The target is a DUF465 domain-containing protein from Microvirga, possibly just one domain of it, and the binder is a nanobody (VHH).

Target sequence: MTVQALGRTSSTEAESSYTGPLELQPLMKSLQSILKQIDDEYERERDHLMRTLPEASVKDRALAMLKSRYLERRENYVRELSALLGHP

Starting nanobody: QVQLQESGGGLVQAGGSLRLSCAASGRTSGIIWTGWYRQAPGKEREFVATIVRIGIKLYADSVKGRFTISRDNAKNTVYLQMNSLKPEDTAVYYCAAVAIDDDDDDDDYETFIEYWGQGTQVTVSS

Computed backbone of the complex, before any changes:
């Protein structure tokens, strides 16, 4: 039996964009999926508000606030992620 | 189908406060936003405030800083707290909501339905 019984014990492959072992690649894919989900939710909500809110001034303010909250949510997620991957 | 029922209107002196409630019932999961409009005698209906599904709150300039919209999801109820009331706030206040029309099976076009309450009178005396 070769020594690939545990991927982190025998694998020498370095495919992750991190400097870590292959075990981190599934984490990175999960994180990318979460970011995509955040982006998709923003786009759907943006479309709903654009099509349903009255008056241009109300709509413009709502869309600006939605974008600001989306960017903050995305940045907060990335910041938490950096803390997990870069520090104890 | 969504039904909206307002309550909390009344007579109050200038500088006073009232809290309006809008209870939603029926198929409320498709609501995109719930808000308040008002109509004074002889005037067109005007936007007051709204809260969107994700919690963003929007106000007309004339009420910003004096009115606060909020939502209790457990009760499917939206509130309008009105402070520092002025005689020019006198109007019939309507709860309104816009929801996705969930019986439309055309994937290329979402359609939306507006729902309105019956209105509640707010009178601010000088």
């Amino acid at each position: 039996m070769t020594v690939q019984a545990l991927g982190r014990t025998s694998s020498t492959e370095a495919e992750s964009s991190y400097t870590g072992p292959l075990e981190l690649q599934p984490l990175m894919k999960s994180l990318q999926s979460i970011l995509k989900q955040i982006d998709d939710e923003y786009e759907r909500e943006r479309d709903h508000l654009m099509r349903t809110l009255p008056e241009a001034s109300v709509k413009d303010r709502a869309l600006a606030m939605l974008k600001s909250r989306y960017l903050e949510r995305r940045e907060n997620y990335v910041r938490e992620l950096s803390a997990l991957l870069g520090h104890p | 189908q969504v039904q909206l029922q307002e309550s909390g209107g009344g007579l109050v002196q200038a500088g006073g406060s009232l809290r309006l409630s809008c209870a939603a019932s029926g198929r409320t999961s498709g609501i995109i936003w719930t808000g308040w409009y008002r109509q004074a005698p002889g005037k067109e209906r005007e936007f007051v405030a709204t809260i969107v599904r994700i919690g963003i709150k929007l106000y007309a300039d004339s009420v910003k800083g004096r009115f606060t919209i909020s939502r209790d999801n457990a009760k499917n109820t939206v509130y309008l707290q009105m402070n520092s009331l002025k005689p020019e706030d006198t109007a019939v206040y309507y709860c309104a909501a816009v929801a996705i029309d969930d019986d439309d099976d055309d994937d290329d076009y979402e359609t939306f339905i507006e729902y309105w309450g019956q209105g509640t009178q707010v009178t601010v005396s000088s």

The site spans two helical stretches of the target, R44 to T52 and V58 to R69, and the loop between them. Both chains are numbered sequentially, without an antibody numbering scheme. All structures and effects described here are predictions from a structural model and have not been verified by experiment.

Each variant is made from the baseline, the best design so far, and compared with it.

What does K57Y do in CDR2, where the binder's lysine only grazes target M65?

Result: It is predicted to diminish binding greatly, leaving no reliable pose. The lysine's marginal contact does not explain so large a loss.

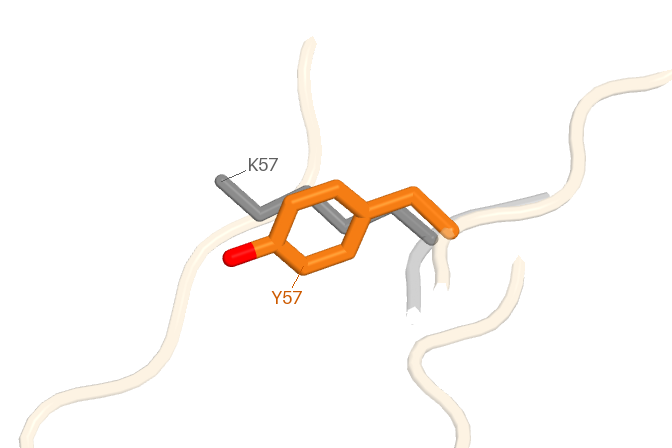
K57Y is overlaid on the baseline pose, old side chain gray and new orange, with no target residue (blue in close-ups) near enough to draw. Here and below, any dashes link polar atoms that lie close in one sampled model; some don't hold up in repeat predictions, and the text doesn't count them.

What if L58V is paired with Y109D? In CDR2, L58 rests against target V58, R61 and A62, while Y109 in CDR3 has no lasting target contact.

Result: The pair is predicted to boost binding and becomes the baseline. Valine keeps the leucine's partners, D109 stays clear of the target, and binder W33 gains contact with target P54. The shorter side chain at 58 may fit better, though either change could be responsible.

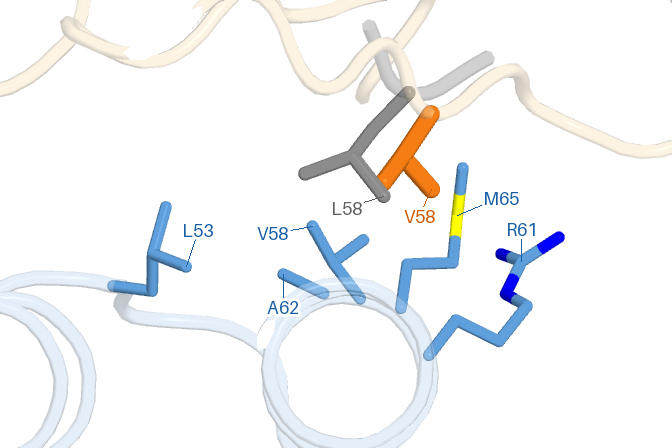
L58V is shown with target L53, V58, R61, A62 and M65.

How do T50M and V58D fare in CDR2? Binder T50 brushes target V58, and binder V58 lies against target V58, R61 and A62.

Result: Together they are predicted to diminish binding sharply, and the complex cannot be placed with confidence. Burying a charge at 58 is a plausible cost, but the larger methionine may also contribute.

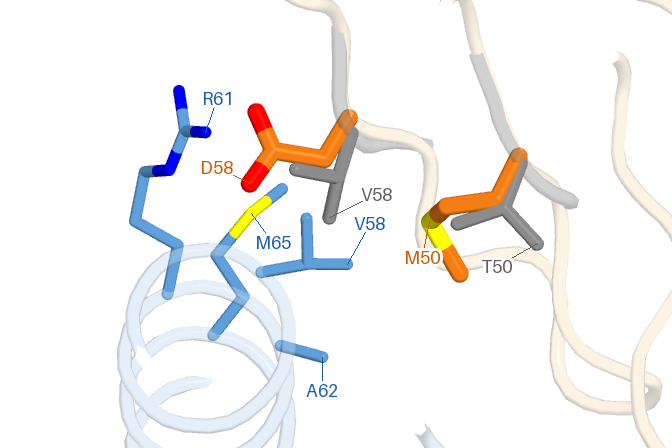
V58D and T50M are overlaid on the baseline pose beside target V58, R61, A62 and M65.

What about V58Y alone, replacing the binder valine that meets target V58, R61 and A62?

Result: Predicted binding is greatly diminished, with no dependable pose. The aromatic ring is probably too bulky for a position so close to the helix.

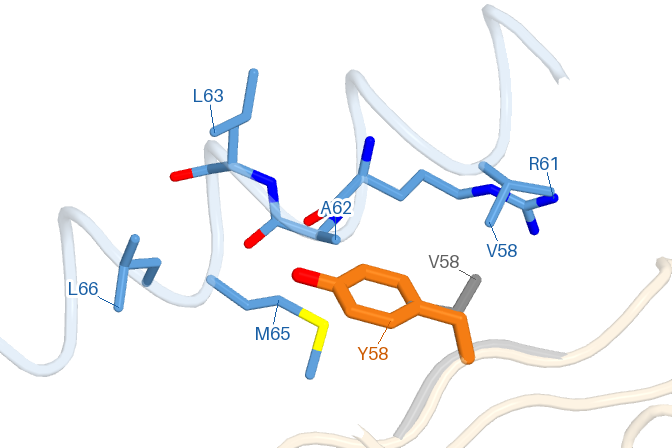
V58Y is overlaid on the baseline pose among target V58, R61, A62, L63, M65 and L66.

What follows from E110G in CDR3? The glutamate leans on and hydrogen-bonds to target H48, makes a backbone hydrogen bond to R51, and sits near the like-charged D47.

Result: The change is predicted to diminish binding severely. Glycine merely skims target R51, so losing the hydrogen bonds and packing likely outweighs any relief from charge repulsion.

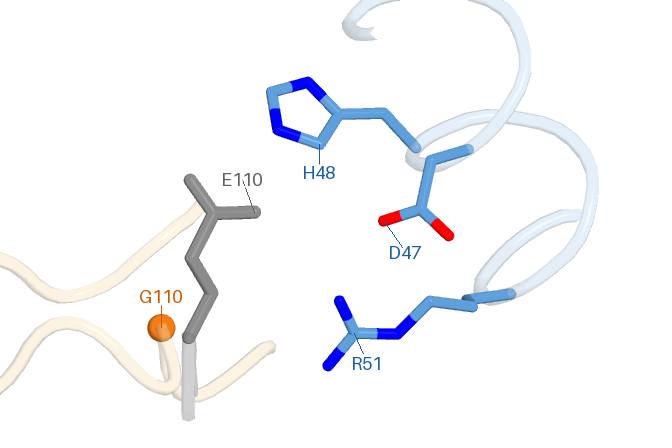
E110G is shown with target D47, H48 and R51.

How does I54V affect CDR2? The isoleucine touches target E45 and L66 and makes a backbone hydrogen bond to R69.

Result: It is predicted to boost binding and is carried forward. Valine retains the E45 contact and the hydrogen bond, and rests on R69 instead of L66. Less bulk may let the loop settle more comfortably.

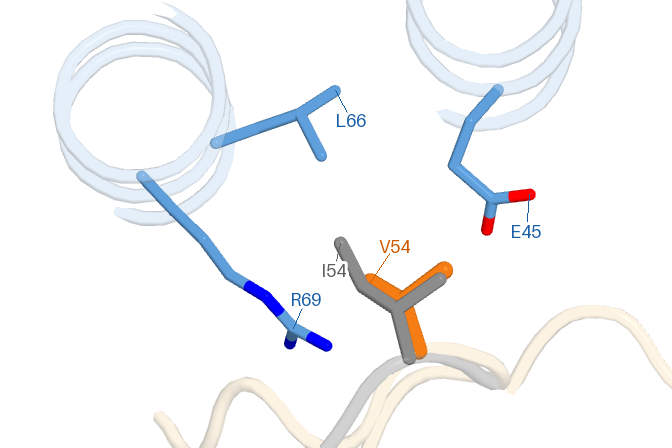
I54V appears beside target E45, L66 and R69.

What happens with W33M and F112Y together? In CDR1, W33 hydrogen-bonds to target T52 and covers T52, L53 and P54. In CDR3, F112 lies against target H48, R51 and T52.

Result: The combination is predicted to diminish binding greatly, and no trustworthy pose emerges. Methionine lacks tryptophan's broad ring and hydrogen-bond donor, which may matter, but the tyrosine could share the blame.

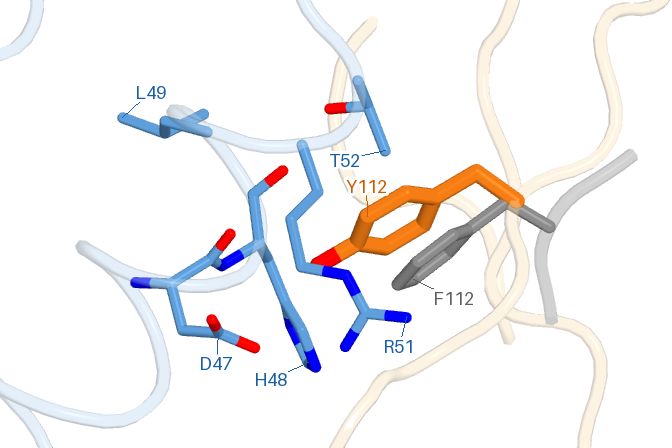
F112Y is overlaid on the baseline pose with target D47, H48, L49, R51 and T52.

What does V98L do in CDR3, where the valine touches target T52?

Result: Binding is predicted to diminish steeply. Leucine still meets T52, and binder E110 gains a salt bridge to target R51, but binder I100 loses contact with target H48. The longer side chain may push CDR3 out of position.

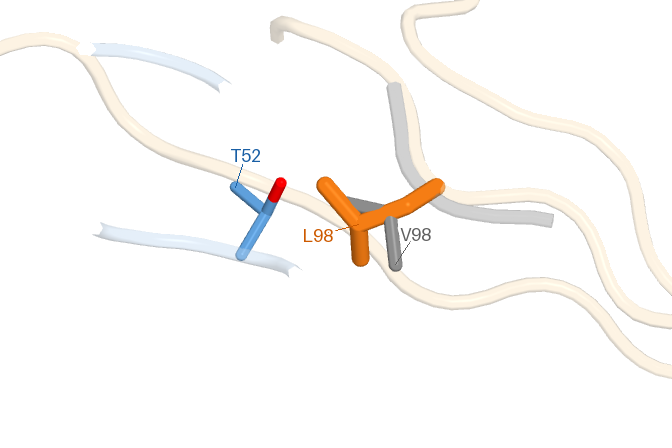
V98L is shown next to target T52.

How does G55A fare in CDR2, where the glycine has only a glancing contact with target R69?

Result: The added methyl group is predicted to diminish binding drastically, leaving the pose uncertain. The contacts do not explain this, but the loop may need a backbone shape that glycine adopts most easily.

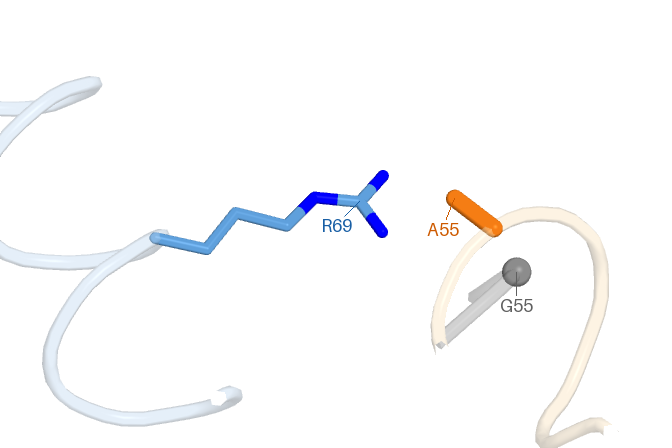
G55A is overlaid on the baseline pose near target R69.

What if F112W replaces the binder ring that lies against target H48, R51 and T52?

Result: This is predicted to diminish binding greatly. Tryptophan keeps R51 and T52 but loses H48. Binder E110 also stops resting on H48 and moves from target D47, while binder V58 parts from target V58. The larger ring probably shifts the nanobody's seating.

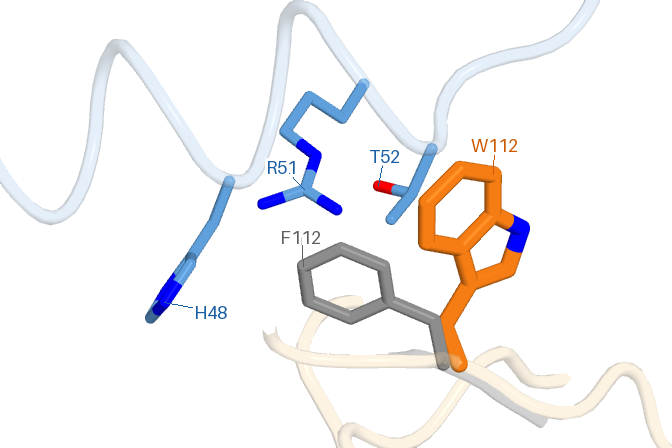
F112W appears with target H48, R51 and T52.

What comes of combining R53S and V58A in CDR2? Binder R53 touches target E45, forms a salt bridge with it and hydrogen-bonds to H48. Binder V58 meets target V58, R61 and A62.

Result: Predicted binding diminishes sharply, without a reliable pose. Serine cannot form the salt bridge and alanine offers less packing surface, so either or both could be at fault.

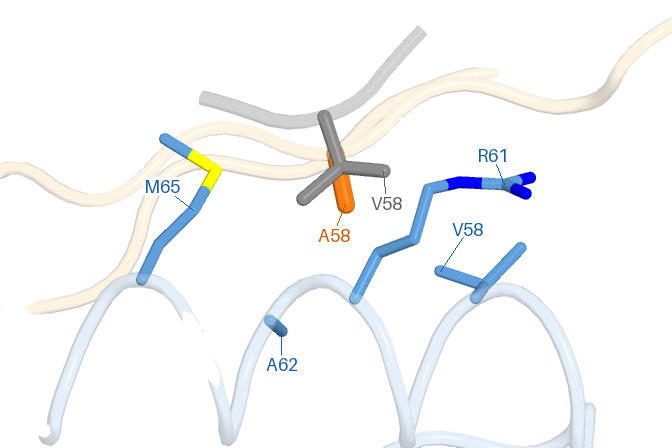
V58A is shown with target V58, R61, A62 and M65.

What is the effect of V54A? The binder's valine touches target E45 and R69, with a backbone hydrogen bond to the latter.

Result: Alanine is predicted to boost binding and joins the baseline. It keeps the E45 contact and the hydrogen bond while giving up the packing against R69. This suggests that backbone placement matters more here than side-chain surface.

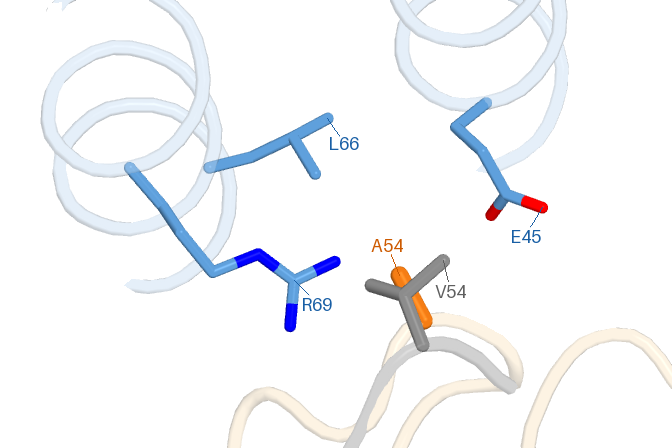
V54A appears beside target E45, L66 and R69.

How do W33F and D104L fare together? Binder W33 hydrogen-bonds to target T52 and rests on L53 and P54, while D104 in CDR3 just brushes target R44.

Result: They are predicted to diminish binding severely, and the model finds no convincing pose. Phenylalanine cannot supply the ring's hydrogen bond, a likely cost, although the part played by D104L is unresolved.

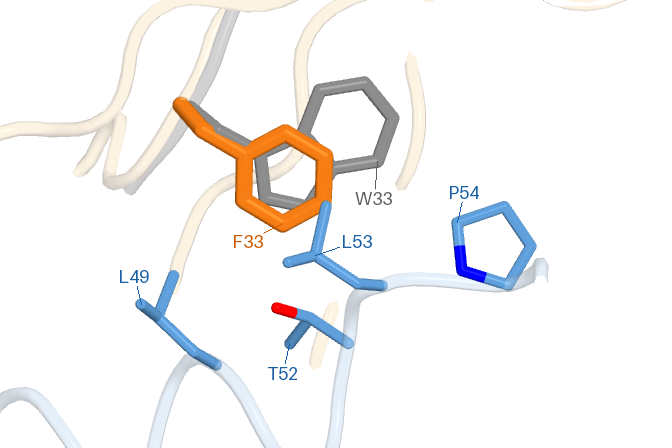
W33F is overlaid on the baseline pose with target L49, T52, L53 and P54.

What does I32V do in CDR1, where the isoleucine sits against target H48?

Result: Predicted binding is essentially unchanged, and the baseline stays. Valine still reaches H48, which seems to suffice, although binder W33 loses its contact with target P54.

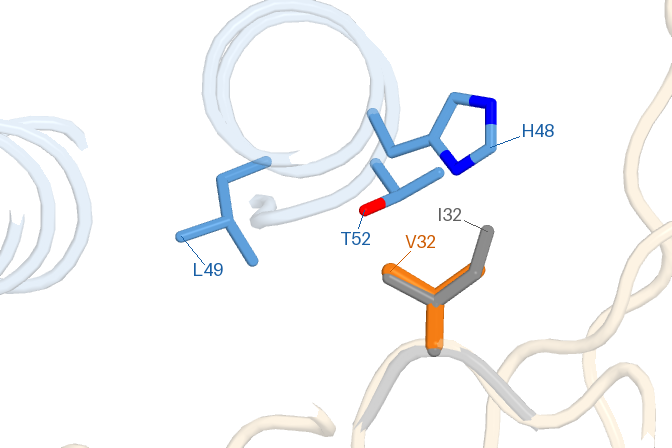
I32V is shown with target H48, L49 and T52.

What if CDR2 takes both A54N and I56E? Binder A54 touches target E45 and makes the backbone hydrogen bond to R69, while I56 nestles against target M65, L66 and R69.

Result: The pair is predicted to diminish binding greatly, with no dependable pose. Glutamate probably suits the nonpolar M65 and L66 poorly, and asparagine may be awkward at 54, but their effects cannot be separated.

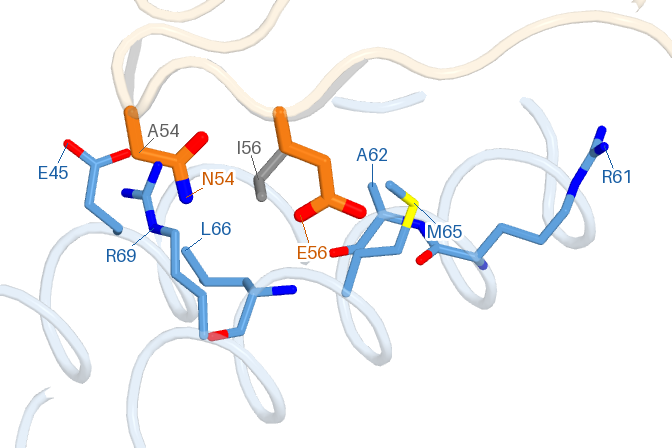
I56E and A54N are overlaid on the baseline pose among target E45, R61, A62, M65, L66 and R69.

What about D105R, a charge reversal at a CDR3 position with no persistent target contact?

Result: It is predicted to leave binding about the same and is not kept. Arginine makes no lasting contact either, which probably explains why the charge matters little.

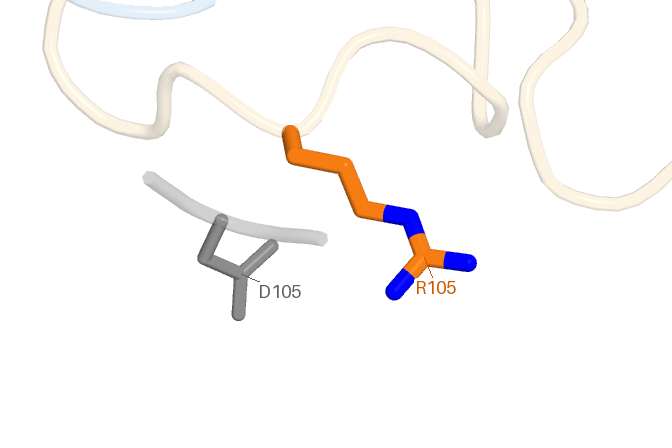
D105R is shown with the baseline binder laid onto the new pose and no target residue near enough to draw.

How does D104S fare, given that the binder's aspartate only grazes target R44?

Result: Predicted binding holds roughly steady, and the baseline retains D104. Serine has no sustained target contact, suggesting that the brush with R44 contributes little.

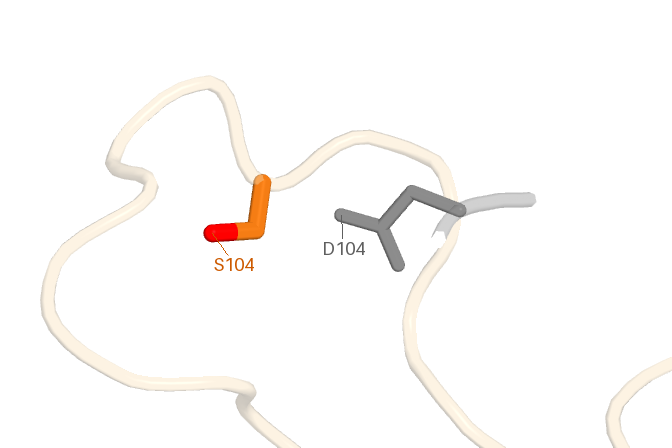
D104S is shown with the baseline binder laid onto the new pose and no target residue within drawing range.

What does F112Y do on its own, at the binder ring that meets target H48, R51 and T52?

Result: It is predicted to diminish binding. Tyrosine keeps those contacts and adds a hydrogen bond to H48, but binder R53 loses its own bond to that histidine. Binder R53 and E110 also move from their like-charged target neighbors, R44 and D47. The hydroxyl may disturb a more favorable arrangement around H48.

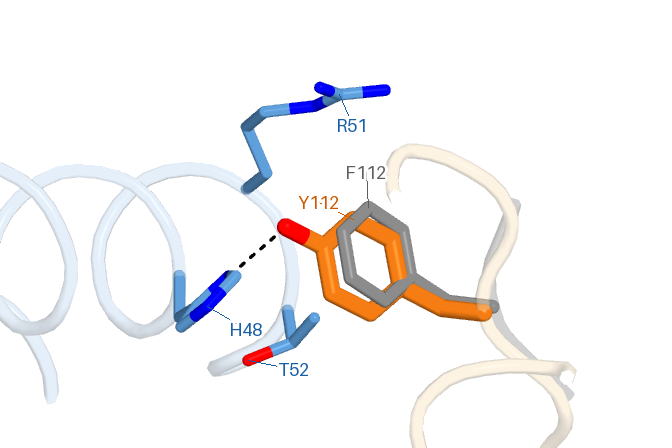
F112Y appears with target H48, R51 and T52.

What happens when I32A accompanies A54I? Binder I32 rests on target H48, and binder A54 touches target E45 and makes a backbone hydrogen bond to R69.

Result: These changes are predicted to diminish binding sharply, leaving no reliable pose. Isoleucine restores bulk that was less favorable at 54, and alanine at 32 may fall short of H48, though neither is isolated here.

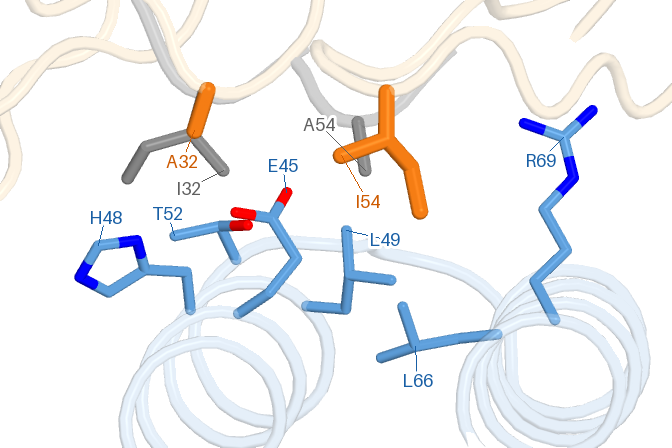
A54I and I32A are shown with target E45, H48, L49, T52, L66 and R69.

The best design carries I54A, L58V and Y109D, which together are predicted to boost binding greatly over the start, with a confidently modelled interface.

Best design: QVQLQESGGGLVQAGGSLRLSCAASGRTSGIIWTGWYRQAPGKEREFVATIVRAGIKVYADSVKGRFTISRDNAKNTVYLQMNSLKPEDTAVYYCAAVAIDDDDDDDDDETFIEYWGQGTQVTVSS

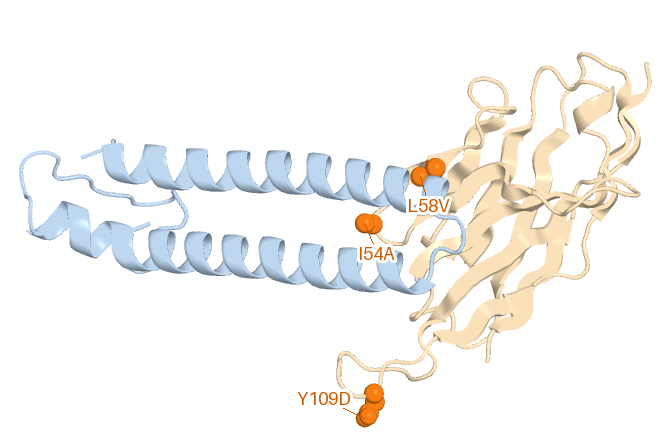
The whole complex is shown with the target pale blue, the binder pale orange and the side chains that differ from the start as orange spheres.

Against this target, the predictions favor a binder that closely surrounds H48 and T52. That means phenylalanine at binder position 112 over tyrosine or tryptophan, valine at 98 over leucine, and isoleucine or valine at 32, with I100 also resting on H48. Glutamate is favored over glycine at 110, where in the best design it hydrogen-bonds to target H48 and forms salt bridges with R44 and R51. Binder W33, bonded to target T52, and R53, paired with target E45, also look worth keeping, although they are only ever changed alongside other residues.

Along the other helix, the predictions favor compact, nonpolar CDR2 residues: alanine at 54, glycine at 55 and, on evidence that relies on paired changes, isoleucine at 56 and valine at 58. Lysine is preferred to tyrosine at 57. Nearby, target R61 takes a backbone hydrogen bond from binder Y59 and a salt bridge from binder D61.

The predictions argue against extra bulk at binder positions 54, 55, 58, 98 and 112 and, more tentatively, against negative charge at 56 or 58. Positions 104 and 105 tolerate the single changes tried but offer no predicted gain.